Q: The target is a DUF2642 domain-containing protein from Bacillales, and the binder is an 83-residue minibinder.

Target: MKVKENIGKYIKLEISGKKFISGLLVDIGSDIWVVFNGTDYLYIPTVHCQNWQLLKKDEIAEIIFNDEPTPIYNHNEETSLRKTLTSAKGIFTEIYVTSNQALHGYIISIMNNYFVFYSPIYKTMFISLNHLKWLIPYTNNQRPYGLSNANLPVNPSNITFARSYEVQIEKLLGELIVFNIGENENVIGKIQGIKNNFVELIGAKEDPIYINLQHIKTVHMT

Starting design: SELLKGLSPYRAYFKVSKAMWAGGAPEEVKKAFREKLKNLPRAEKEKFIALFKKTLASLEASGDPRAAEVIELLKEVIADLEQ

Here is the predicted structure of the unmutated complex.
């Protein structure tokens, strides 16, 4: 199958988590698809593209177009997830990771297998690259939640972030944290340790909870 | 042309592309699109040349007979922009 031969065609794409995206397949990079859905450019890691099909004429006619931002990559070069995240630094973005909840904020740093994301709601978050489902860059004239730049931290960081997600999580030992945007009460607790690919949390009732590192998609503190 | 007034060049492309794939685009809309792109600064023209050359190569490689109208327009636009 040669999906690159369908650049410039209209597709319906299912991604991980039973999400569906319809739009113009604008480009395919080394590990990323770029789809314009009529409103936004969605940058979707290939690993999360589950299946796709060409849209029929009537389905194409039904797509509603709104104003759109300029793509954030150079068409002269093959794009990639890492290049896309790098190009999005300093741009207000939407990301989708888990829990049927889009996150809105700014990419701060990109590490080996995760990136640091500032959310006005959750503050500093650590986002697993493996679990990012899409990124949507917004225009510079859009402001999250109507907030001014005075309400958003513009902060030259002295913070040193670990190179790997596992080590970054380990640095939070003893802290009260939320995994996966608090998808349920079993992902909220104080980190007690990490052993054999499981993080031990102490939950609200002082019960130990063991979370598989491979299923930790986002991390933020309280 | 008033047909695409106020649209960004990308939005104009997507509107014309949508029409072509949905059953055909009016010639006056295609003409308006070509004129809109001719008026771009050189740096912007180069971005569209790169996008359209990649898209054209993809559509030609697909062998999809439904792409004929899009292929024709992309060839014309690339030629316009490279003048």

How does this design sit on the target?

A: Mainly through two helices. On helix 1, Phe14 rests on a hydrophobic target patch, while Arg11, Lys18 and Trp21 hydrogen-bond to the target's backbone. On helix 3, Ser58 also bonds to backbone, and Lys54 pairs with target Asp27. Asp64, in the following loop, pairs with target Lys9. All structures and binding outcomes here are computer predictions, not measurements.

Q: What does the first trial, Tyr13→Met + Phe14→Ile + Ala61→Asn, do to the binder?

A: It ranks far worse, so the starting design remains the parent, the design that mutations build on. Phe14 lies against target Leu24, Val26, Phe36, Tyr41 and Phe65, a broad patch that isoleucine may fill poorly. But Tyr13 grazes target Leu24 and Ala61 meets target Glu5, and with no reliable placement for the variant, the cause is uncertain.

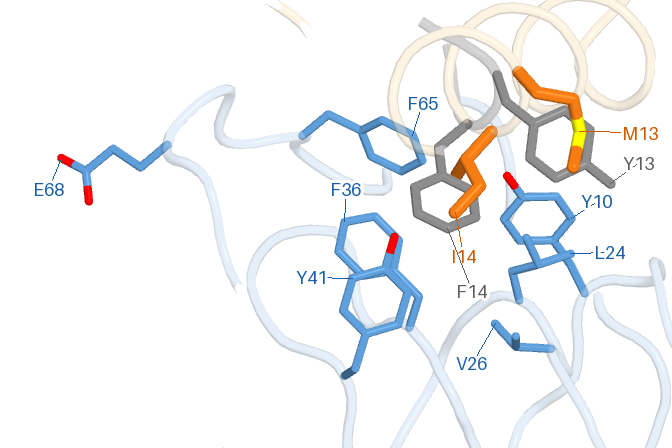
Phe14→Ile + Tyr13→Met, with old side chains gray, new ones orange and target residues, including Leu24, Phe36 and Tyr41, blue. Dashes in these pictures mark polar contacts in a single prediction; the text follows the consensus of the predictions, so the two can differ.

Q: And Ser8→Gly + Lys18→Ile?

A: Predicted binding is much weaker, with no clear docking. Loop residue Ser8 only brushes target Glu68, but Lys18 hydrogen-bonds to the backbone of target Ala61 and Ile63 while lying along Ile60 and Phe65. Isoleucine's side chain cannot donate those bonds, which may explain the loss.

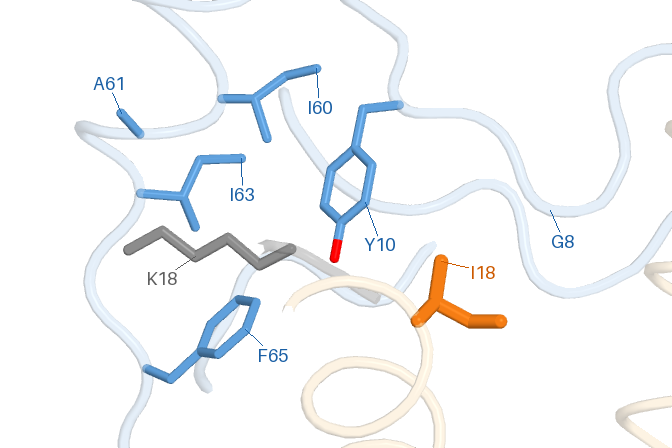
Lys18→Ile, overlaid on the parent's pose, near target Ile60, Ala61, Ile63 and Phe65.

Q: What about Leu51→Asn + Ser58→Ile, on helix 3?

A: It ranks much lower. Asn51 still touches target His75. Ile58 stays against target Glu5 and Ile7 but loses serine's hydrogen bonds to the backbone of Lys4, Glu5 and Ile7. That site probably suits a small hydroxyl.

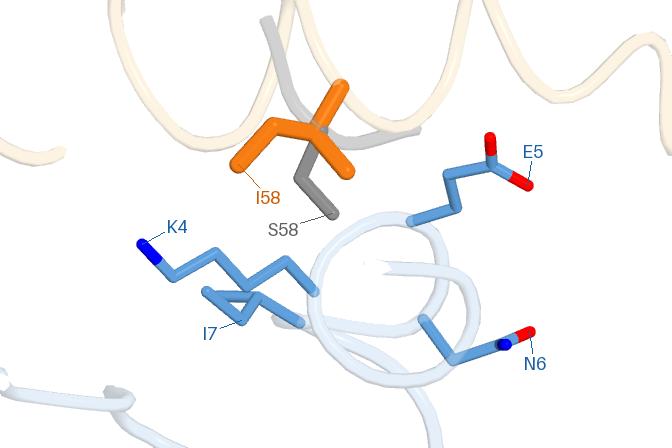
Ser58→Ile beside target Lys4, Glu5 and Ile7.

Q: How does Lys18→His + Ala22→Phe fare?

A: By the model, it is far less likely to bind, and its position is unresolved. Histidine may not reach the backbone that lysine bonds to, and phenylalanine may crowd target Ile60 and Ala61, where Ala22 sits.

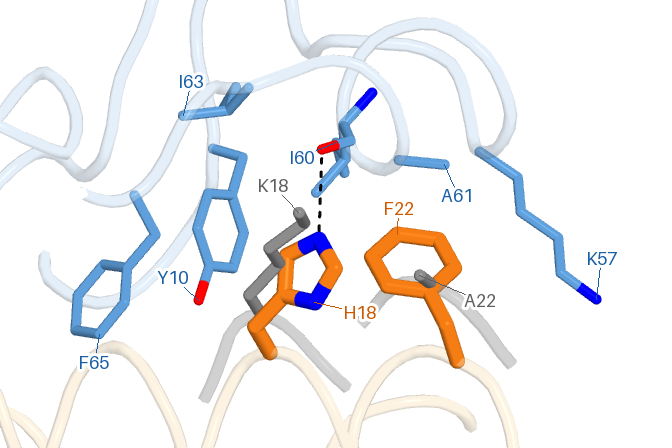
Lys18→His + Ala22→Phe near target Ile60, Ala61 and Ile63.

Q: And Lys18→Asn + Leu51→Asp?

A: This pair is predicted to be very damaging, leaving no dependable complex. Asparagine can donate hydrogen bonds but lacks lysine's reach, while aspartate puts a charge where leucine meets target His75. Either could be responsible.

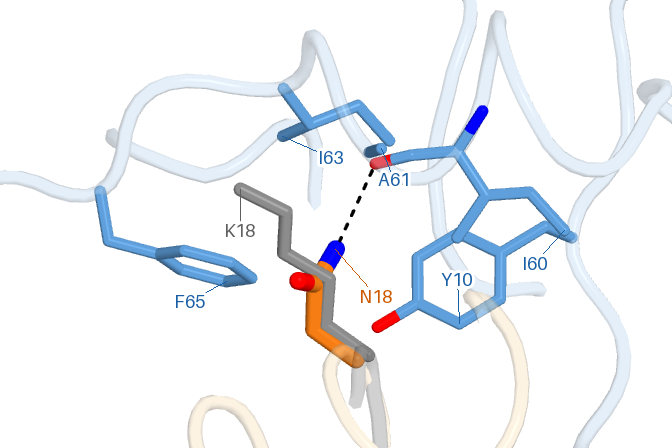
Lys18→Asn near target Ala61, Ile63 and Phe65.

Q: What comes of Lys18→Arg + Ser62→Gln + Arg66→Tyr?

A: It ranks far worse and cannot be placed reliably. Arginine keeps the charge at 18, though its broad tip may fit differently. The changes at Ser62, against target Glu5, and Arg66, on helix 4 near target Leu54, could also contribute.

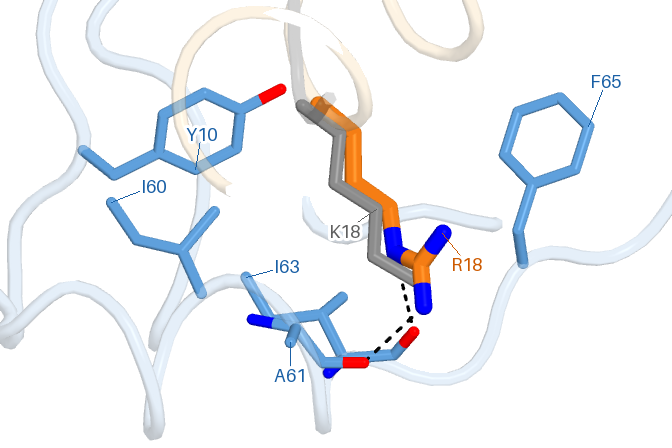
Lys18→Arg near target Ile60, Ala61 and Ile63.

Q: And Arg11→Glu + Trp21→Arg + Ser58→Leu?

A: Predicted binding is far weaker, with no settled arrangement. All three original residues bond to target backbone, Arg11 at Phe65 and Asn66, and Trp21 at Gly8. Leu58 has no hydroxyl, and the new charges may be repelled, Glu11 by target Glu68 and Arg21 by target Lys9.

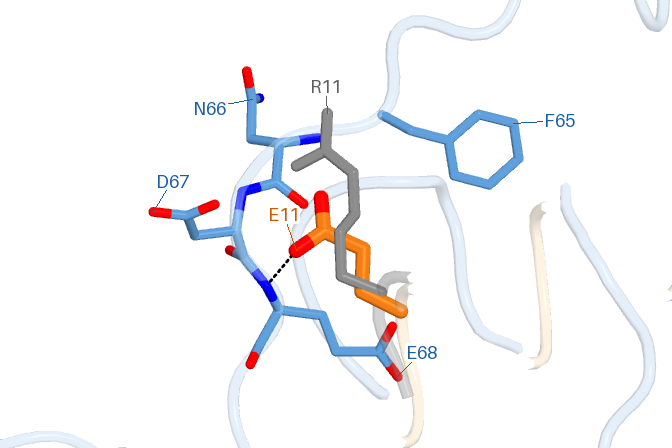
Arg11→Glu beside target Phe65, Asn66, Asp67 and Glu68.

Q: What about Arg11→Gln + Trp21→Arg?

A: It ranks much lower, again without a trustworthy structure. Glutamine may lose Arg11's backbone bonds, and arginine seems a poor substitute for a flat ring lying on target Lys9, Tyr10 and Ile60.

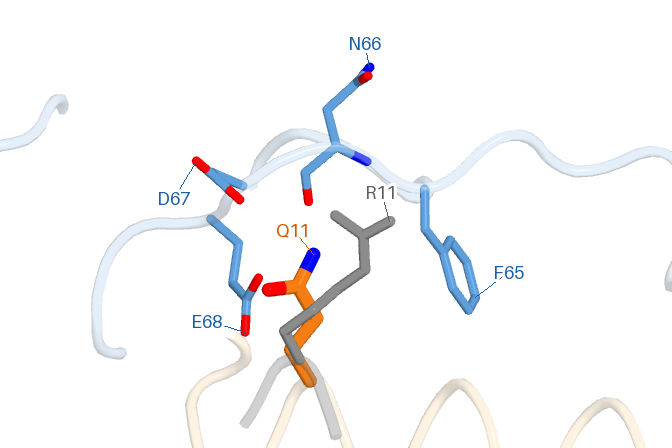
Arg11→Gln, overlaid on the parent's pose, beside target Phe65, Asn66 and Glu68.

Q: And Arg11→Gln + Leu51→Phe?

A: This ranks better and becomes the parent. Gln11 gives up the backbone bonds and only skims the target, while position 51 shifts from target His75 to Val26. A larger ring reaching the hydrophobic patch plausibly helps, though neither mutation is isolated. The result also points toward Trp21→Arg as the previous trial's problem.

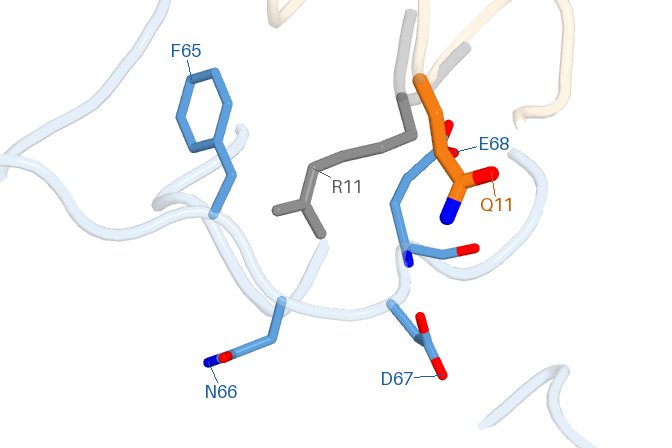
Arg11→Gln beside target Asn66, Asp67 and Glu68.

Q: How does Ser58→Ala + Leu59→Tyr + Asp64→Asn compare with that parent?

A: It is much less likely to bind, by the model, and finds no definite position. It removes Ser58's hydroxyl and the charge that pairs Asp64 with target Lys9, and adds bulk where Leu59 meets target Gly8 and Lys9. Any of these could matter.

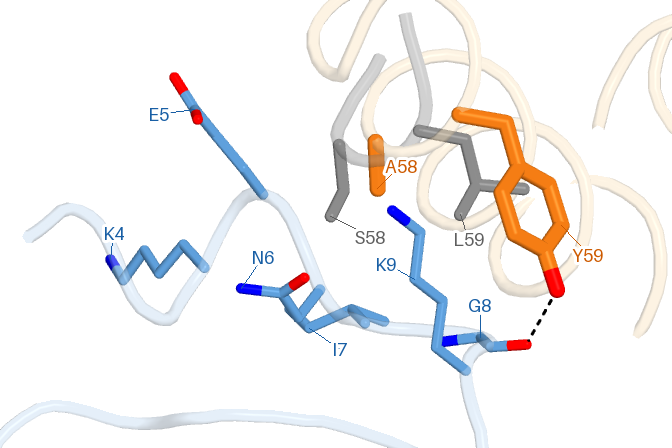
Ser58→Ala + Leu59→Tyr near target Glu5, Ile7, Gly8 and Lys9.

Q: And Lys18→Arg + Ser58→Gln?

A: It ranks far lower. Arg18 keeps the backbone bond to target Ile63 but loses the one to Ala61, and Gln58 makes none of serine's backbone bonds. Binder Phe14 also loses touch with target Val26 and Tyr41. Similar chemistry in a different shape appears insufficient.

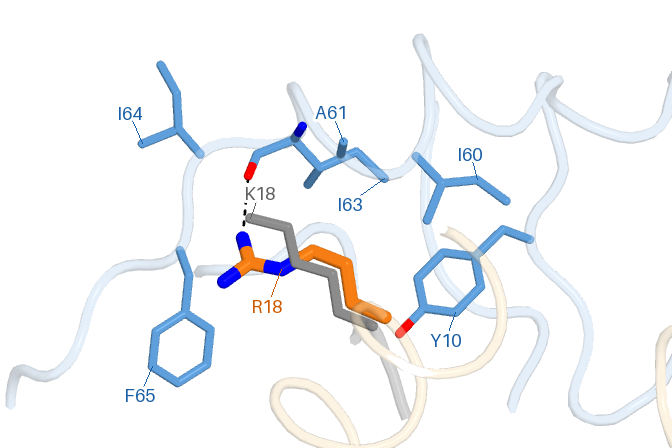
Lys18→Arg near target Tyr10, Ile60 and Ile63.

Q: What about Phe14→Ile + Lys18→Phe + Ala22→Ser?

A: Predicted binding is weaker. Ile14 holds target Phe36, Tyr41 and Phe65 but misses Leu24 and Val26. Phe18 loses lysine's hydrogen bonds yet still lies against target Ile60, Ala61 and Phe65, and Ser22 stays on Ala61. That retained packing may limit the damage.

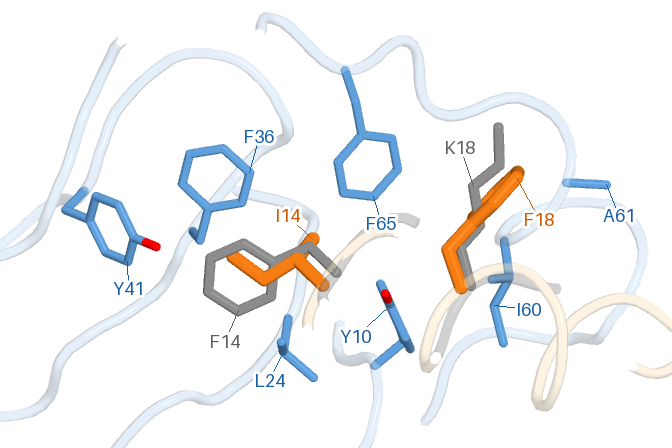
Phe14→Ile + Lys18→Phe near target Phe36, Tyr41, Ile60 and Phe65.

Q: And Phe14→Arg + Ala50→Gly + Lys54→Glu?

A: The set is predicted to be severely damaging, and no credible docking emerges. Arg14 would bring charge into the hydrophobic patch, and Glu54 would face the like charge of target Asp27. Glycine, replacing an alanine against target Asn76, may also loosen helix 3.

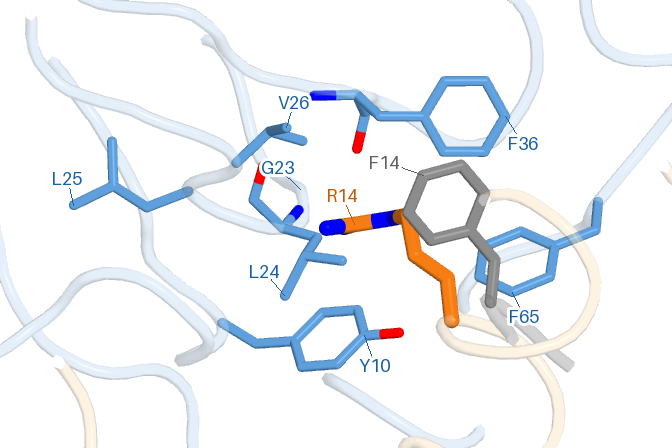
Phe14→Arg, overlaid on the parent's pose, near target Leu24, Val26 and Phe36.

Q: What does Lys47→Thr + Asp64→Gln do?

A: It ranks far worse, with its placement uncertain. Lys47, on helix 3, has no consistent target contact in the parent, so losing Asp64's salt bridge to target Lys9 is the likelier cause, although threonine could disturb the helix.

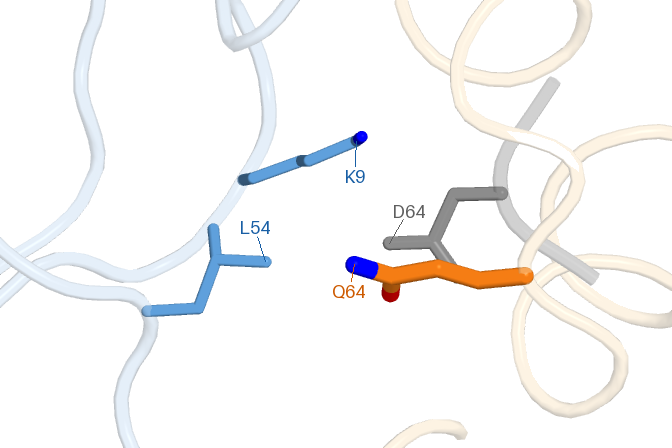
Asp64→Gln near target Lys9 and Leu54.

Q: And Tyr10→Gln + Ser17→His + Met20→Ala, on helix 1?

A: Predicted binding is stronger, and all three pass into the parent. Binder Tyr10 and Ser17 hardly reach the target. Gln10 now lies along target Thr70, Pro71 and Ile72 and bonds to the backbone of Tyr73. His17 sits on target Tyr10 and Leu24, bonding to that tyrosine and the backbone of Gly8, while binder Trp21 loses its own Gly8 bond. Position 20 stays uninvolved, so the two new polar anchors probably account for the gain.

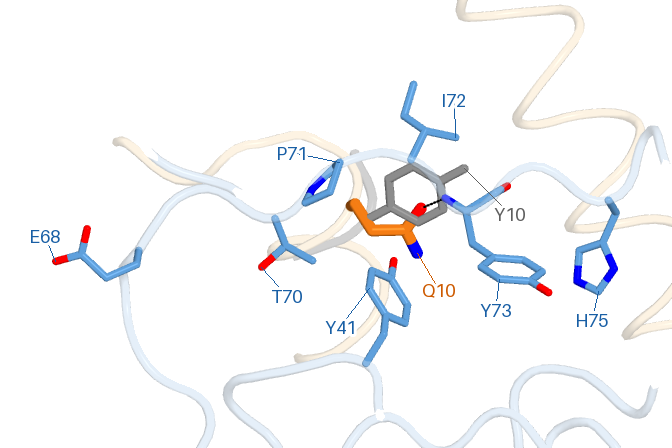
Binder Tyr10→Gln beside target Thr70, Pro71, Ile72 and Tyr73.

Q: How about Ala50→Asn + Asp64→Ala?

A: It ranks much lower and yields no reliable complex. Ala50 only grazes target His75 and Asn76, whereas Asp64 pairs with target Lys9. Asparagine, glutamine and alanine at 64 all accompany large losses, suggesting that the charge matters.

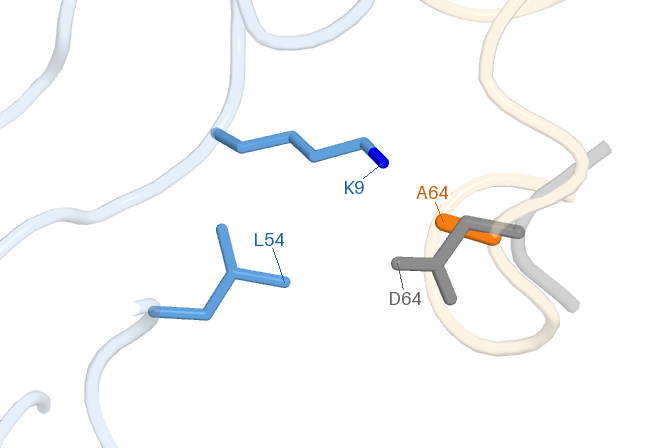
Asp64→Ala, overlaid on the parent's pose, near target Lys9 and Leu54.

Q: And Ser8→Ala + Ala22→Thr?

A: By the model, this is more likely to bind, and it becomes the parent. Ala8 trades serine's bond to the backbone of target Thr70 for contact with Pro69, and binder Gln11 now bonds to Thr70 instead of target Asp67 and Glu68. Position 22 goes from brushing target Lys57 to resting on it and Ile60, with a backbone hydrogen bond to Lys57. Closer packing at either site may help.

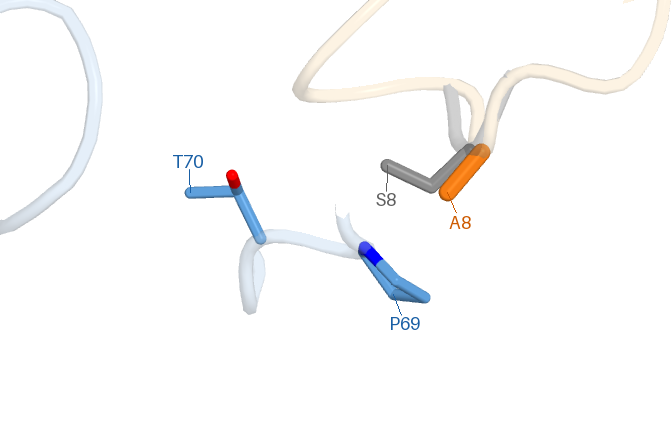
Ser8→Ala beside target Pro69 and Thr70.

Q: What about Lys54→Ile + Leu59→Val?

A: It ranks far worse, so the parent stays. Ile54 still touches target His75 but cannot form the salt bridge to Asp27. The shorter Val59 keeps target Gly8 but loses Lys9. Both losses plausibly loosen helix 3's hold.

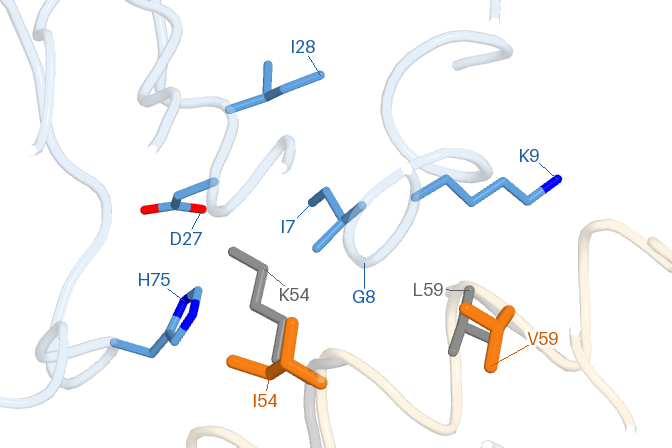
Leu59→Val + Lys54→Ile near target Gly8, Lys9, Asp27 and His75.

Q: Which design ranks best overall?

A: The one carrying Ser8→Ala + Tyr10→Gln + Arg11→Gln + Ser17→His + Met20→Ala + Ala22→Thr + Leu51→Phe. It ranks far better than the start, and its interface is predicted with confidence.

Final design: SELLKGLAPQQAYFKVHKAAWTGGAPEEVKKAFREKLKNLPRAEKEKFIAFFKKTLASLEASGDPRAAEVIELLKEVIADLEQ

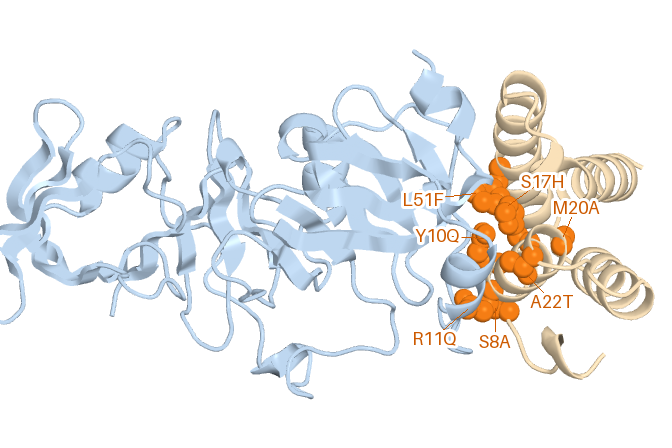
The final complex, with the target pale blue, the binder pale orange and side chains that differ from the start as orange spheres.

Q: What does this target want from a binder?

A: The predictions favor an aromatic center surrounded by well-fitted polar contacts, though each position's role is inferred from mutations made in groups. Binder Phe14 and Phe51 cover the target patch around Leu24, Val26, Phe36 and Tyr41, while binder Trp21 and Leu59 pack around target Lys9.

Exposed target backbone calls for hydrogen-bonding side chains of suitable length: lysine at binder position 18, serine at 58, glutamine at 10 and histidine at 17. Binder Lys54 and Asp64 supply opposite charges for target Asp27 and Lys9, and compact residues, alanine at 8 and threonine at 22, suit the edges.

The predictions argue against shrinking or charging position 14, putting arginine at 21, removing either of those salt bridges, and replacing Lys18 or Ser58, even with chemically similar residues.